# Side-chain replacements in a nanobody against a HemY homolog

The target was a homolog of the E. coli HemY protein, from Enterobacteriaceae.

Target sequence: MGDRPLLWSTLGQSLMKHGEWQEATLAFRAALKQRPDAYDYAWLADALDRLHQPEEAATMRRDGLMLTLQNNNPPQ

Starting nanobody, numbered sequentially rather than by an antibody scheme: EVQLVESGGGLVQAGGSLRLFCAASGFLSSDYDMAWLRQAPGKRREWVALILESGRIFYADSVKDRFTISRDNAKNTVSLQMNSLKPEDTAIYFCARRLDDGRFLWGQGTQVTVSS

Predicted starting complex, target first:
């Protein structure tokens, strides 16, 4: 049983390494469409910054942060 | 090691104001994501306000235009000014700060009670 979101995320990271920012956003969005993931939100935000889209990048960082906070509990 | 400490909670009448503070007890980098969250009795914890490392700020719709988050990196503090308080704002308020490894430091929480 393959992990399709991981394949898209790995493709996105390779595209970032090669400076293909727009294509990287498509790959990370494909991964996020299948499941939320804080790393993919952060990568997407980085790609959007490279594309000079700072408002959308900030929104993606917000979404990643909210996901992380939902999965962490305060000390009792 | 490093701890976060909330302060400024208390009892206030509806329509009133409170200012919460969150201070770190040790060294942390000056550029960090920071959040205020709250949890009312019997309810899930919800985020209230976020300030990103970049300085970008977000508010939950329920508190927008009433609450203001601010960060003083020199003092390693974050505050939450809460105006026009309503009974539904009654909760334990927590601050949380993102660490470099992606985990969050949490404070102990401070009780805010808004009476009608």
């Amino acid at each position: 049983m393959g992990d399709r979101p991981l394949l898209w995320s790995t493709l996105g990271q390779s595209l970032m390494k090669h400076g293909e920012w727009q294509e990287a956003t498509l790959a990370f969005r494909a991964a996020l469409k299948q499941r939320p993931d804080a790393y993919d939100y952060a990568w997407l935000a980085d790609a959007l910054d490279r594309l000079h889209q700072p408002e959308e990048a900030a929104t993606m960082r917000r979404d990643g942060l909210m996901l992380t906070l939902q999965n962490n509990n305060p000390p009792q | 090691e490093v701890q976060l400490v909330e302060s400024g909670g208390g009892l206030v009448q509806a329509g009133g104001s409170l200012r919460l503070f969150c201070a770190a007890s040790g060294f942390l980098s000056s550029d960090y994501d920071m959040a205020w969250l709250r949890q009312a009795p019997g309810k899930r914890r919800e985020w209230v306000a976020l300030i990103l490392e970049s300085g970008r700020i977000f508010y939950a719709d329920s508190v927008k235009d009433r609450f203001t988050i601010s960060r003083d990196n020199a003092k390693n503090t974050v505050s939450l000014q809460m105006n026009s308080l309503k009974p539904e704002d009654t909760a334990i308020y927590f601050c949380a700060r993102r660490l470099d490894d992606g985990r969050f430091l949490w404070g102990q929480g401070t009780q805010v009670t808004v009476s009608s």

Nothing was measured at the bench: all structures and effects on binding are computed predictions.

1. The first design carried D101P, in CDR3, where the aspartate had no steady contact with the target. Predicted affinity was higher than for the starting nanobody, and this became the current lead. The proline packed against target A38, Y39 and A42, with a backbone hydrogen bond to T68. Binder R98 also reached target L65, and binder D100 hydrogen-bonded to target Y39. The ring probably supplied a nonpolar surface while stiffening the loop in a useful shape.

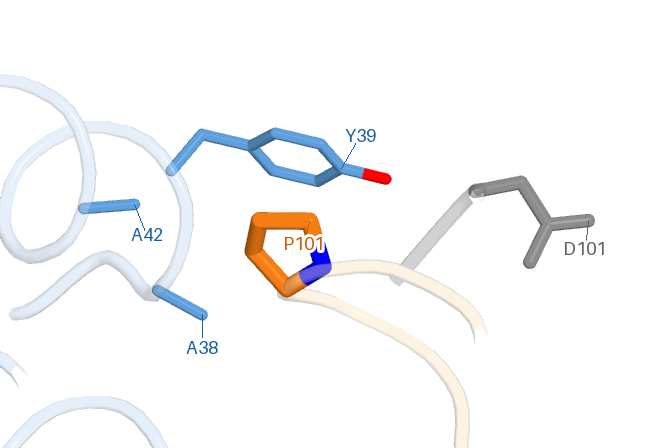
D101P beside target A38, Y39 and A42, with the old binder laid onto the new pose, the old side chain gray, the new one orange and target residues blue. Dashes in these pictures mark polar contacts in a single prediction; the text goes by what most predictions agree on, which may be fewer bonds.

2. L52D replaced a CDR2 leucine that lay against target A58 and L65. Predicted affinity was lower than for the current lead, so the leucine stayed. The complex could not be modelled with confidence, but a carboxylate would plausibly be costly to bury against two nonpolar side chains.

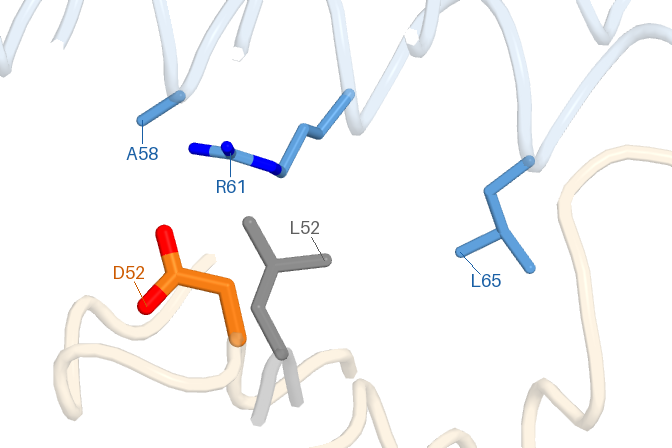
L52D with target A58, R61 and L65.

3. D33Q+P101E changed both the CDR1 aspartate touching target L65 and the proline on target A38, Y39 and A42. The pair gave lower predicted affinity and was dropped. No reliable binding arrangement emerged. Losing the proline's packing and rigidity was a likely cause, although the glutamine may have contributed.

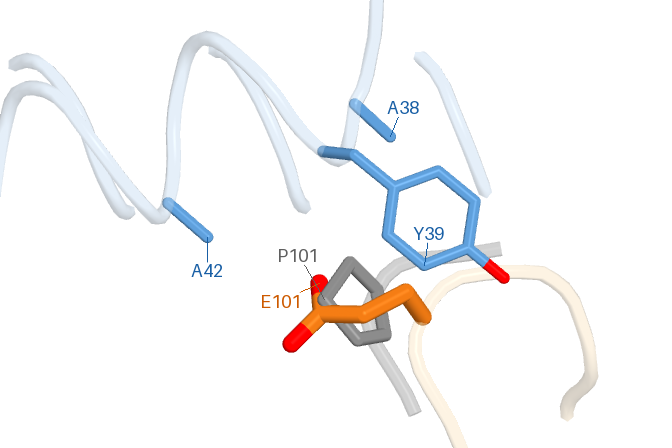
P101E with target A38, Y39 and A42.

4. L52S put a small hydroxyl side chain in place of the leucine contacting target A58 and L65. Predicted affinity was far lower, and the current lead stood. The binder's placement was uncertain. Since serine is neutral, the trouble at this position seemed to go beyond charge to the loss of hydrophobic bulk.

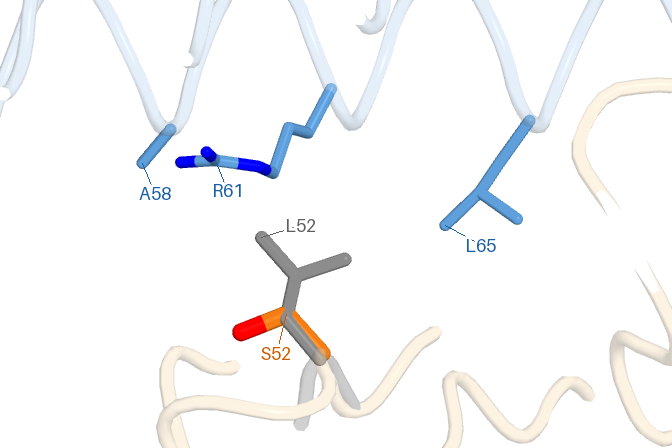
L52S laid onto the earlier design's pose, with target A58, R61 and L65.

5. L50R+G102S altered a CDR2 leucine resting on target R62 and a CDR3 glycine whose backbone hydrogen-bonded to target N72. This design was set aside with far lower predicted affinity. There was no trustworthy complex to inspect. An arginine facing target R62 could have been repelled, but its effect was not separable here from the serine's.

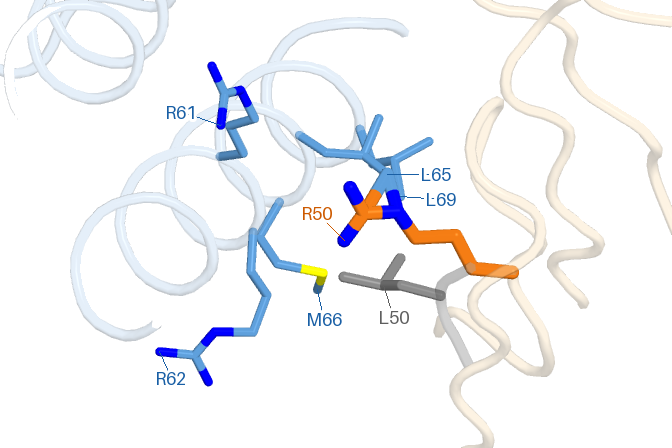
L50R with target R61, R62, L65, M66 and L69.

6. R98A+G102T, both in CDR3, removed the arginine lying on target L65 and the glycine bonded to target N72. Predicted affinity was far higher, and both replacements entered the current lead. Binder T102 packed against target Y39, binder A98 only grazed target L65, and binder D100 lost its hydrogen bond to Y39. The gain may have come from threonine's packing on the aromatic ring, from taking a bulky charge off a nonpolar surface, or from both.

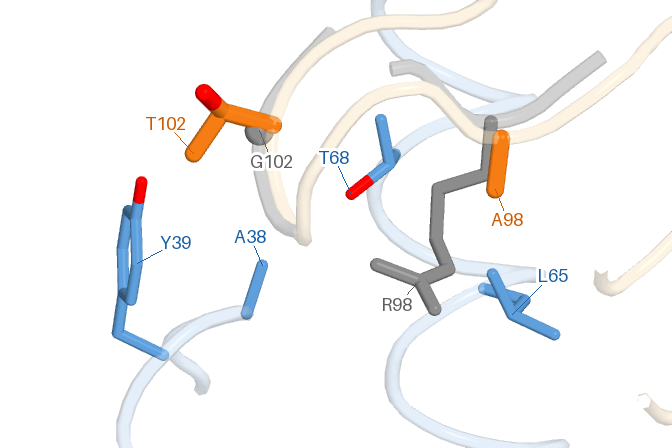
R98A+G102T with target A38, Y39, L65 and T68.

7. L50Y+P101E exchanged the leucine on target R62 and the proline on target A38, Y39 and A42. Predicted affinity came out far lower, and neither was kept. The binder could not be placed reliably. P101E had now appeared in two designs with lower predicted affinity, which cast suspicion on it without clearing the tyrosine.

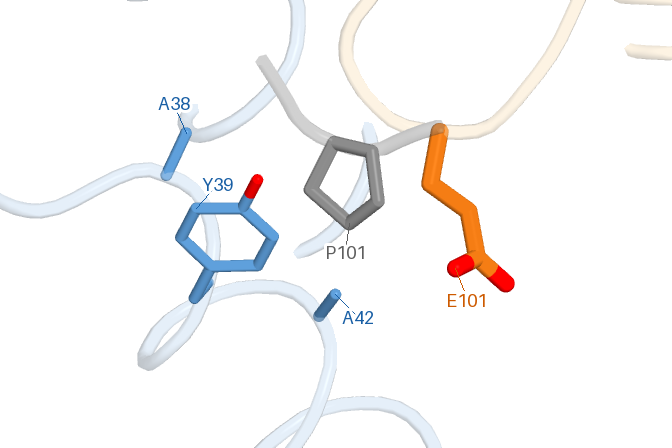
P101E near target A38, Y39 and A42.

8. L52I+T102N changed the leucine, by now against target A58 and R61, and the threonine on target Y39. The result was a far lower predicted affinity, leaving the current lead in place. The contacts did not explain it: both new residues kept those partners, the backbone of binder N102 hydrogen-bonded to target N72, and binder D33 gained a salt bridge to target R61. Neither replacement could be singled out.

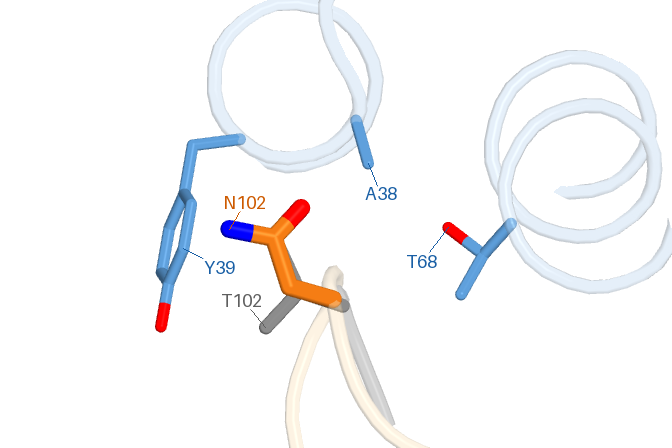
T102N with target A38, Y39 and T68.

9. F104V shortened a CDR3 residue whose ring covered target L65, T68 and L69. With higher predicted affinity, this design became the current lead. The valine touched target T68, L69 and N72, and framework W106 gained a hydrogen bond to the backbone of target N73. Binder L50 and P101 lost their contacts with target R62 and A42, respectively. The smaller side chain may have let the target's C-terminal loop settle against the framework.

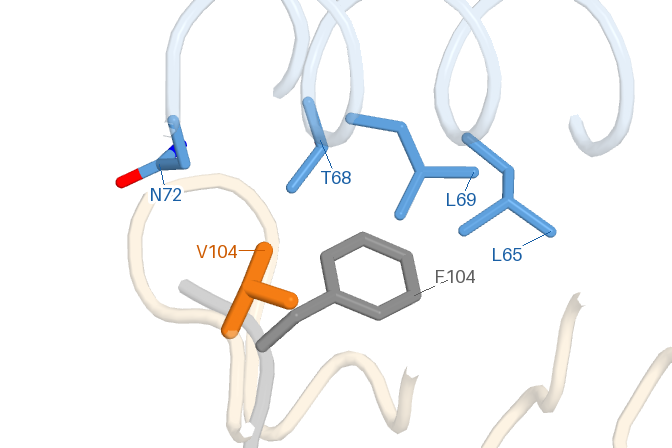
F104V with target L65, T68, L69 and N72.

10. R56Y+A98M replaced a CDR2 arginine, which formed a salt bridge with target E55 and touched A58, and the alanine that scarcely reached target L65. Predicted affinity was higher, and both were carried forward. The tyrosine lay across target P54, E55 and A58, while the methionine reached target L65, T68 and L69. Binder L50 shifted from target L65 to R62, and binder R45 and L52 picked up target N73 and R61, respectively. Broader packing apparently outweighed the lost salt bridge, though each replacement's share was unknown.

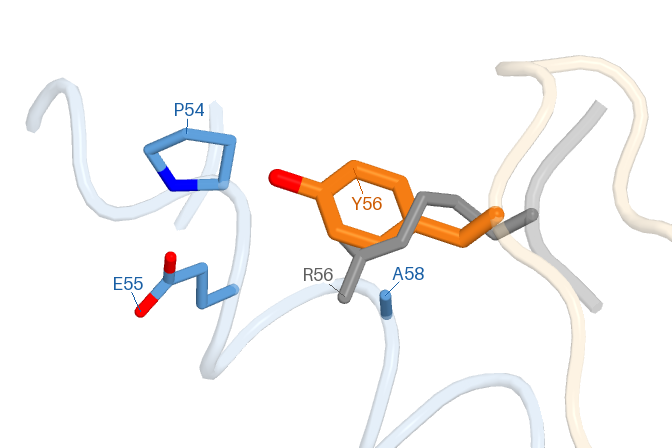
R56Y with target P54, E55 and A58.

11. A96Y enlarged an alanine at the base of CDR3 that just brushed target L69. Predicted affinity was lower, so alanine was retained. The tyrosine did pack against L69, but binder M98 lost that contact and binder R45 lost its hydrogen bond to the L69 backbone. Binder L52 also left target R61. The ring probably crowded an already well-filled site.

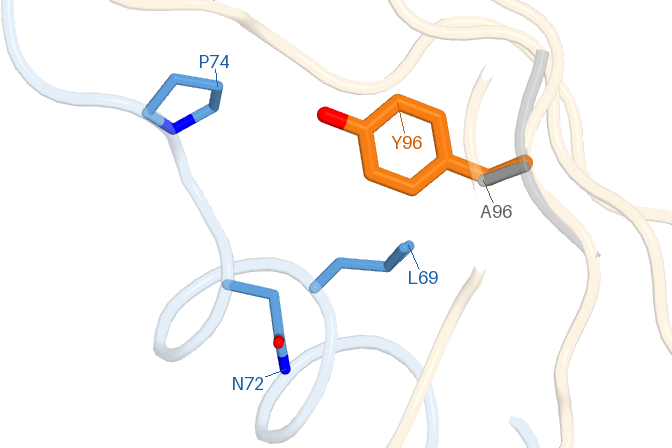
A96Y with target L69, N72 and P74.

12. Y56E swapped the tyrosine spanning target P54, E55 and A58 for an acid. It gave lower predicted affinity and was not adopted. Of those contacts, the glutamate kept only A58, and binder M98 slipped off target L69. Loss of the ring's flat surface and repulsion from target E55 were both reasonable explanations.

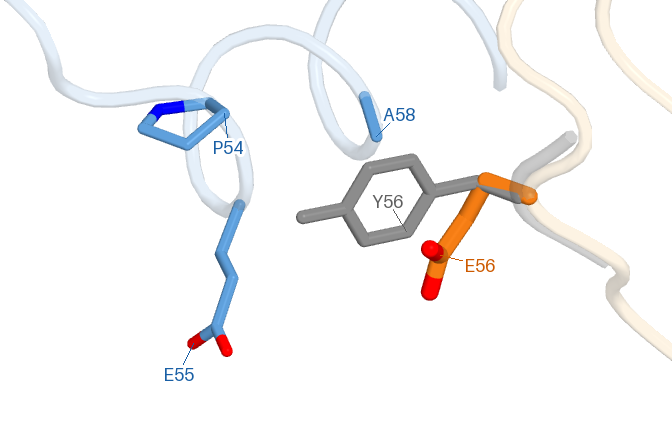
Y56E with target P54, E55 and A58.

13. T102K placed a lysine where threonine met target Y39. Predicted affinity was essentially unchanged, and the current lead kept its threonine. The lysine packed against target A38 and Y39 and formed a salt bridge with D37. That ion pair may have only repaid the cost of desolvating and ordering a long, charged side chain.

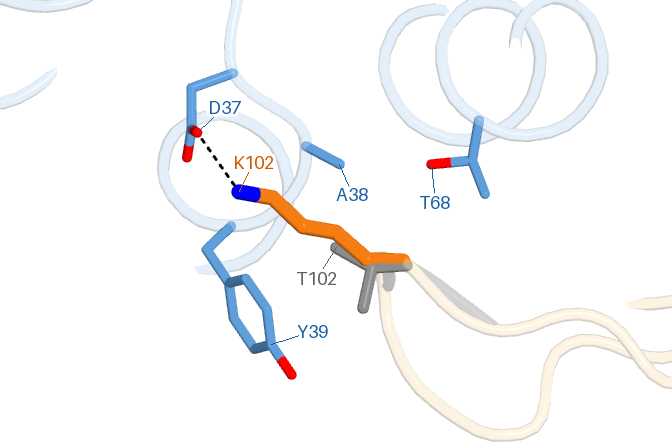
T102K with target D37, A38, Y39 and T68.

14. D100Y replaced a CDR3 aspartate in marginal contact with target Y39. This design had lower predicted affinity and was discarded. The tyrosine found no steady partner, and binder R45 stopped packing against target N73. The contacts offered little explanation, though the aspartate may have helped shape the loop.

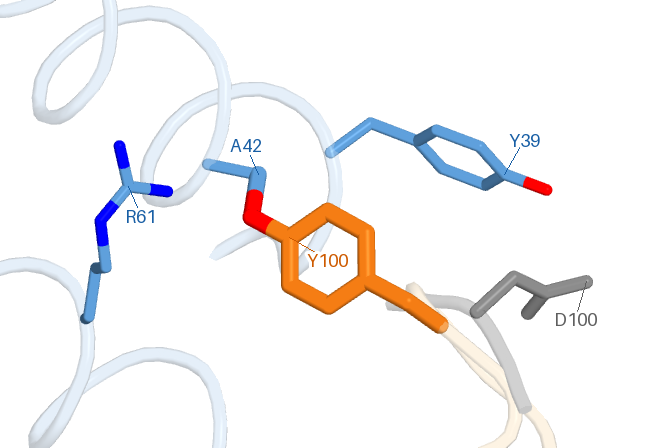
D100Y with target Y39, A42 and R61.

15. S54G+M98A trimmed a CDR2 serine with no lasting target contact and the methionine on target L65, T68 and L69. Predicted affinity was lower, and the current lead held. The glycine made no steady contact either, and the alanine hardly reached L65. Binder L50 moved from target R62 to L65, and binder P101 lost target A42. Missing methionine packing was the simplest reading, but a more flexible CDR2 could also have mattered.

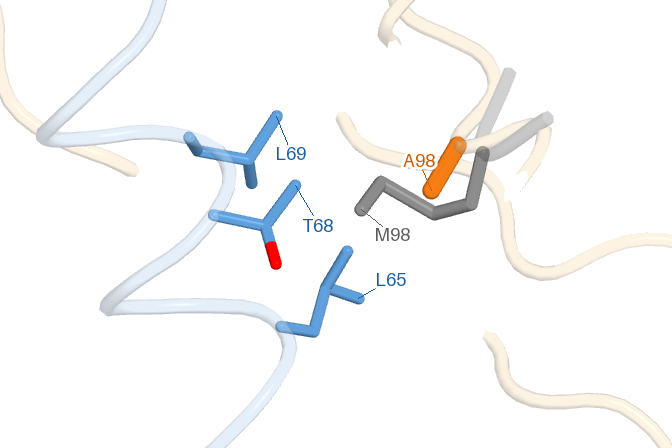
M98A with target L65, T68 and L69.

16. L50R, this time alone, replaced the leucine against target R62. Far lower predicted affinity ruled it out. No dependable complex was obtained, but the arginine was evidently enough by itself to cause a large loss. It would presumably have put a positive charge beside target R62 and the nonpolar surface next to it.

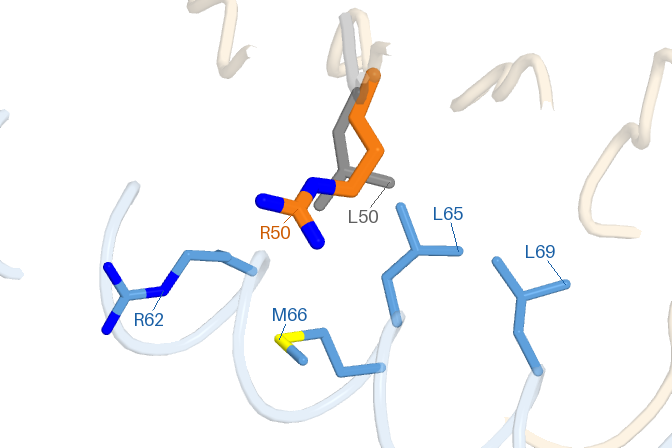
L50R with target R62, L65, M66 and L69.

17. L52N substituted an amide for the leucine on target A58 and R61. Predicted affinity was far lower, and leucine again stayed. The asparagine made only glancing contact with those residues, and binder R45 lost its packing on target N73. Taken with the aspartate and serine results, this suggested that the site needed a nonpolar side chain.

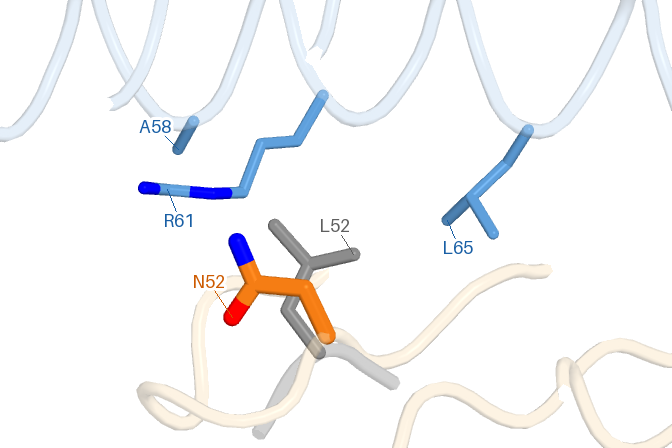
L52N with target A58, R61 and L65.

18. D33V+T102W changed the aspartate on target L65 and the threonine on target Y39. The combination had far lower predicted affinity and went no further. Both new residues kept those partners, and binder L50 gained target L65, but binder R45, L52 and P101 lost packing on target N73, R61 and A38, respectively. The bulky tryptophan may have displaced its neighbors, or the aspartate may have had a role that valine could not fill.

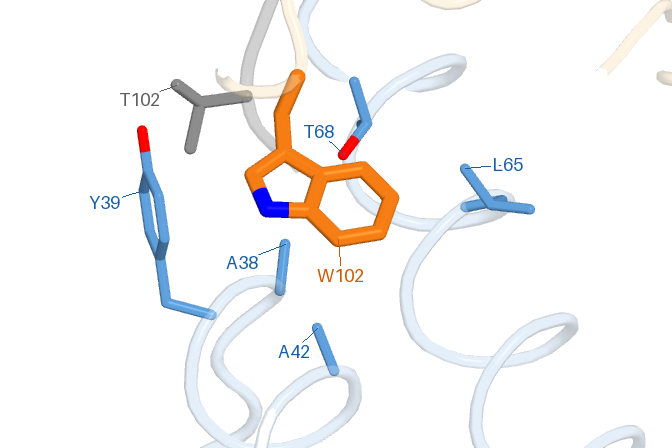
T102W with target A38, Y39, A42, L65 and T68.

19. L50F put an aromatic ring in place of the leucine touching target R62. Predicted affinity stayed about the same, and the current lead was retained. The phenylalanine reached target R62, L65, M66 and L69, while binder R45 lost its packing on target N73. The site seemed to have room for a larger hydrophobic residue without rewarding it.

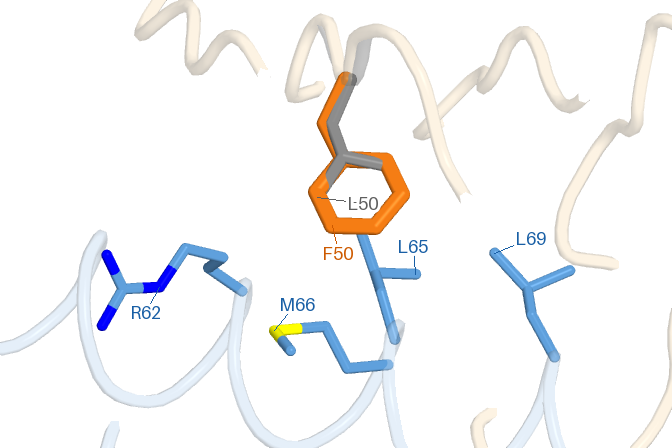
L50F with target R62, L65, M66 and L69.

The best design overall was design 10, which carried R56Y+R98M+D101P+G102T+F104V relative to the start. Its predicted affinity was far higher than the starting nanobody's, and its interface was modelled with confidence.

Final sequence: EVQLVESGGGLVQAGGSLRLFCAASGFLSSDYDMAWLRQAPGKRREWVALILESGYIFYADSVKDRFTISRDNAKNTVSLQMNSLKPEDTAIYFCARMLDPTRVLWGQGTQVTVSS

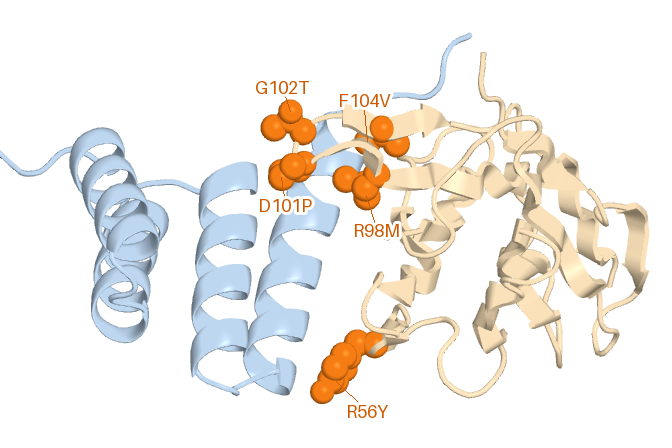
The whole final complex, with the target pale blue, the binder pale orange and the side chains that differ from the start as orange spheres.

For this target, the predictions favored largely nonpolar packing along the helix from P54 to L69. In the binder's CDR2, that meant tyrosine at 56, leucine at 52 and either leucine or phenylalanine at 50, alongside the unchanged F58. In CDR3 it meant methionine at 98, although this was never varied alone, and a compact valine at 104. The target's second patch, A38, Y39 and A42, was best served by proline at binder position 101 and threonine or lysine at 102. Framework L37, R45, W47, F94 and W106 held target M66, L69 and the loop from N72 to P75, but were never varied.

The predictions argued against polar residues at binder position 52, arginine at 50, glutamate at 56 and tyrosine at 96 or 100. Paired replacements also cast doubt on glutamate at 101, isoleucine at 52, asparagine or tryptophan at 102, and changes to binder D33. An extra contact or salt bridge did not by itself bring higher predicted affinity, and added bulk was disfavored where it appeared to disturb neighbors that already fitted.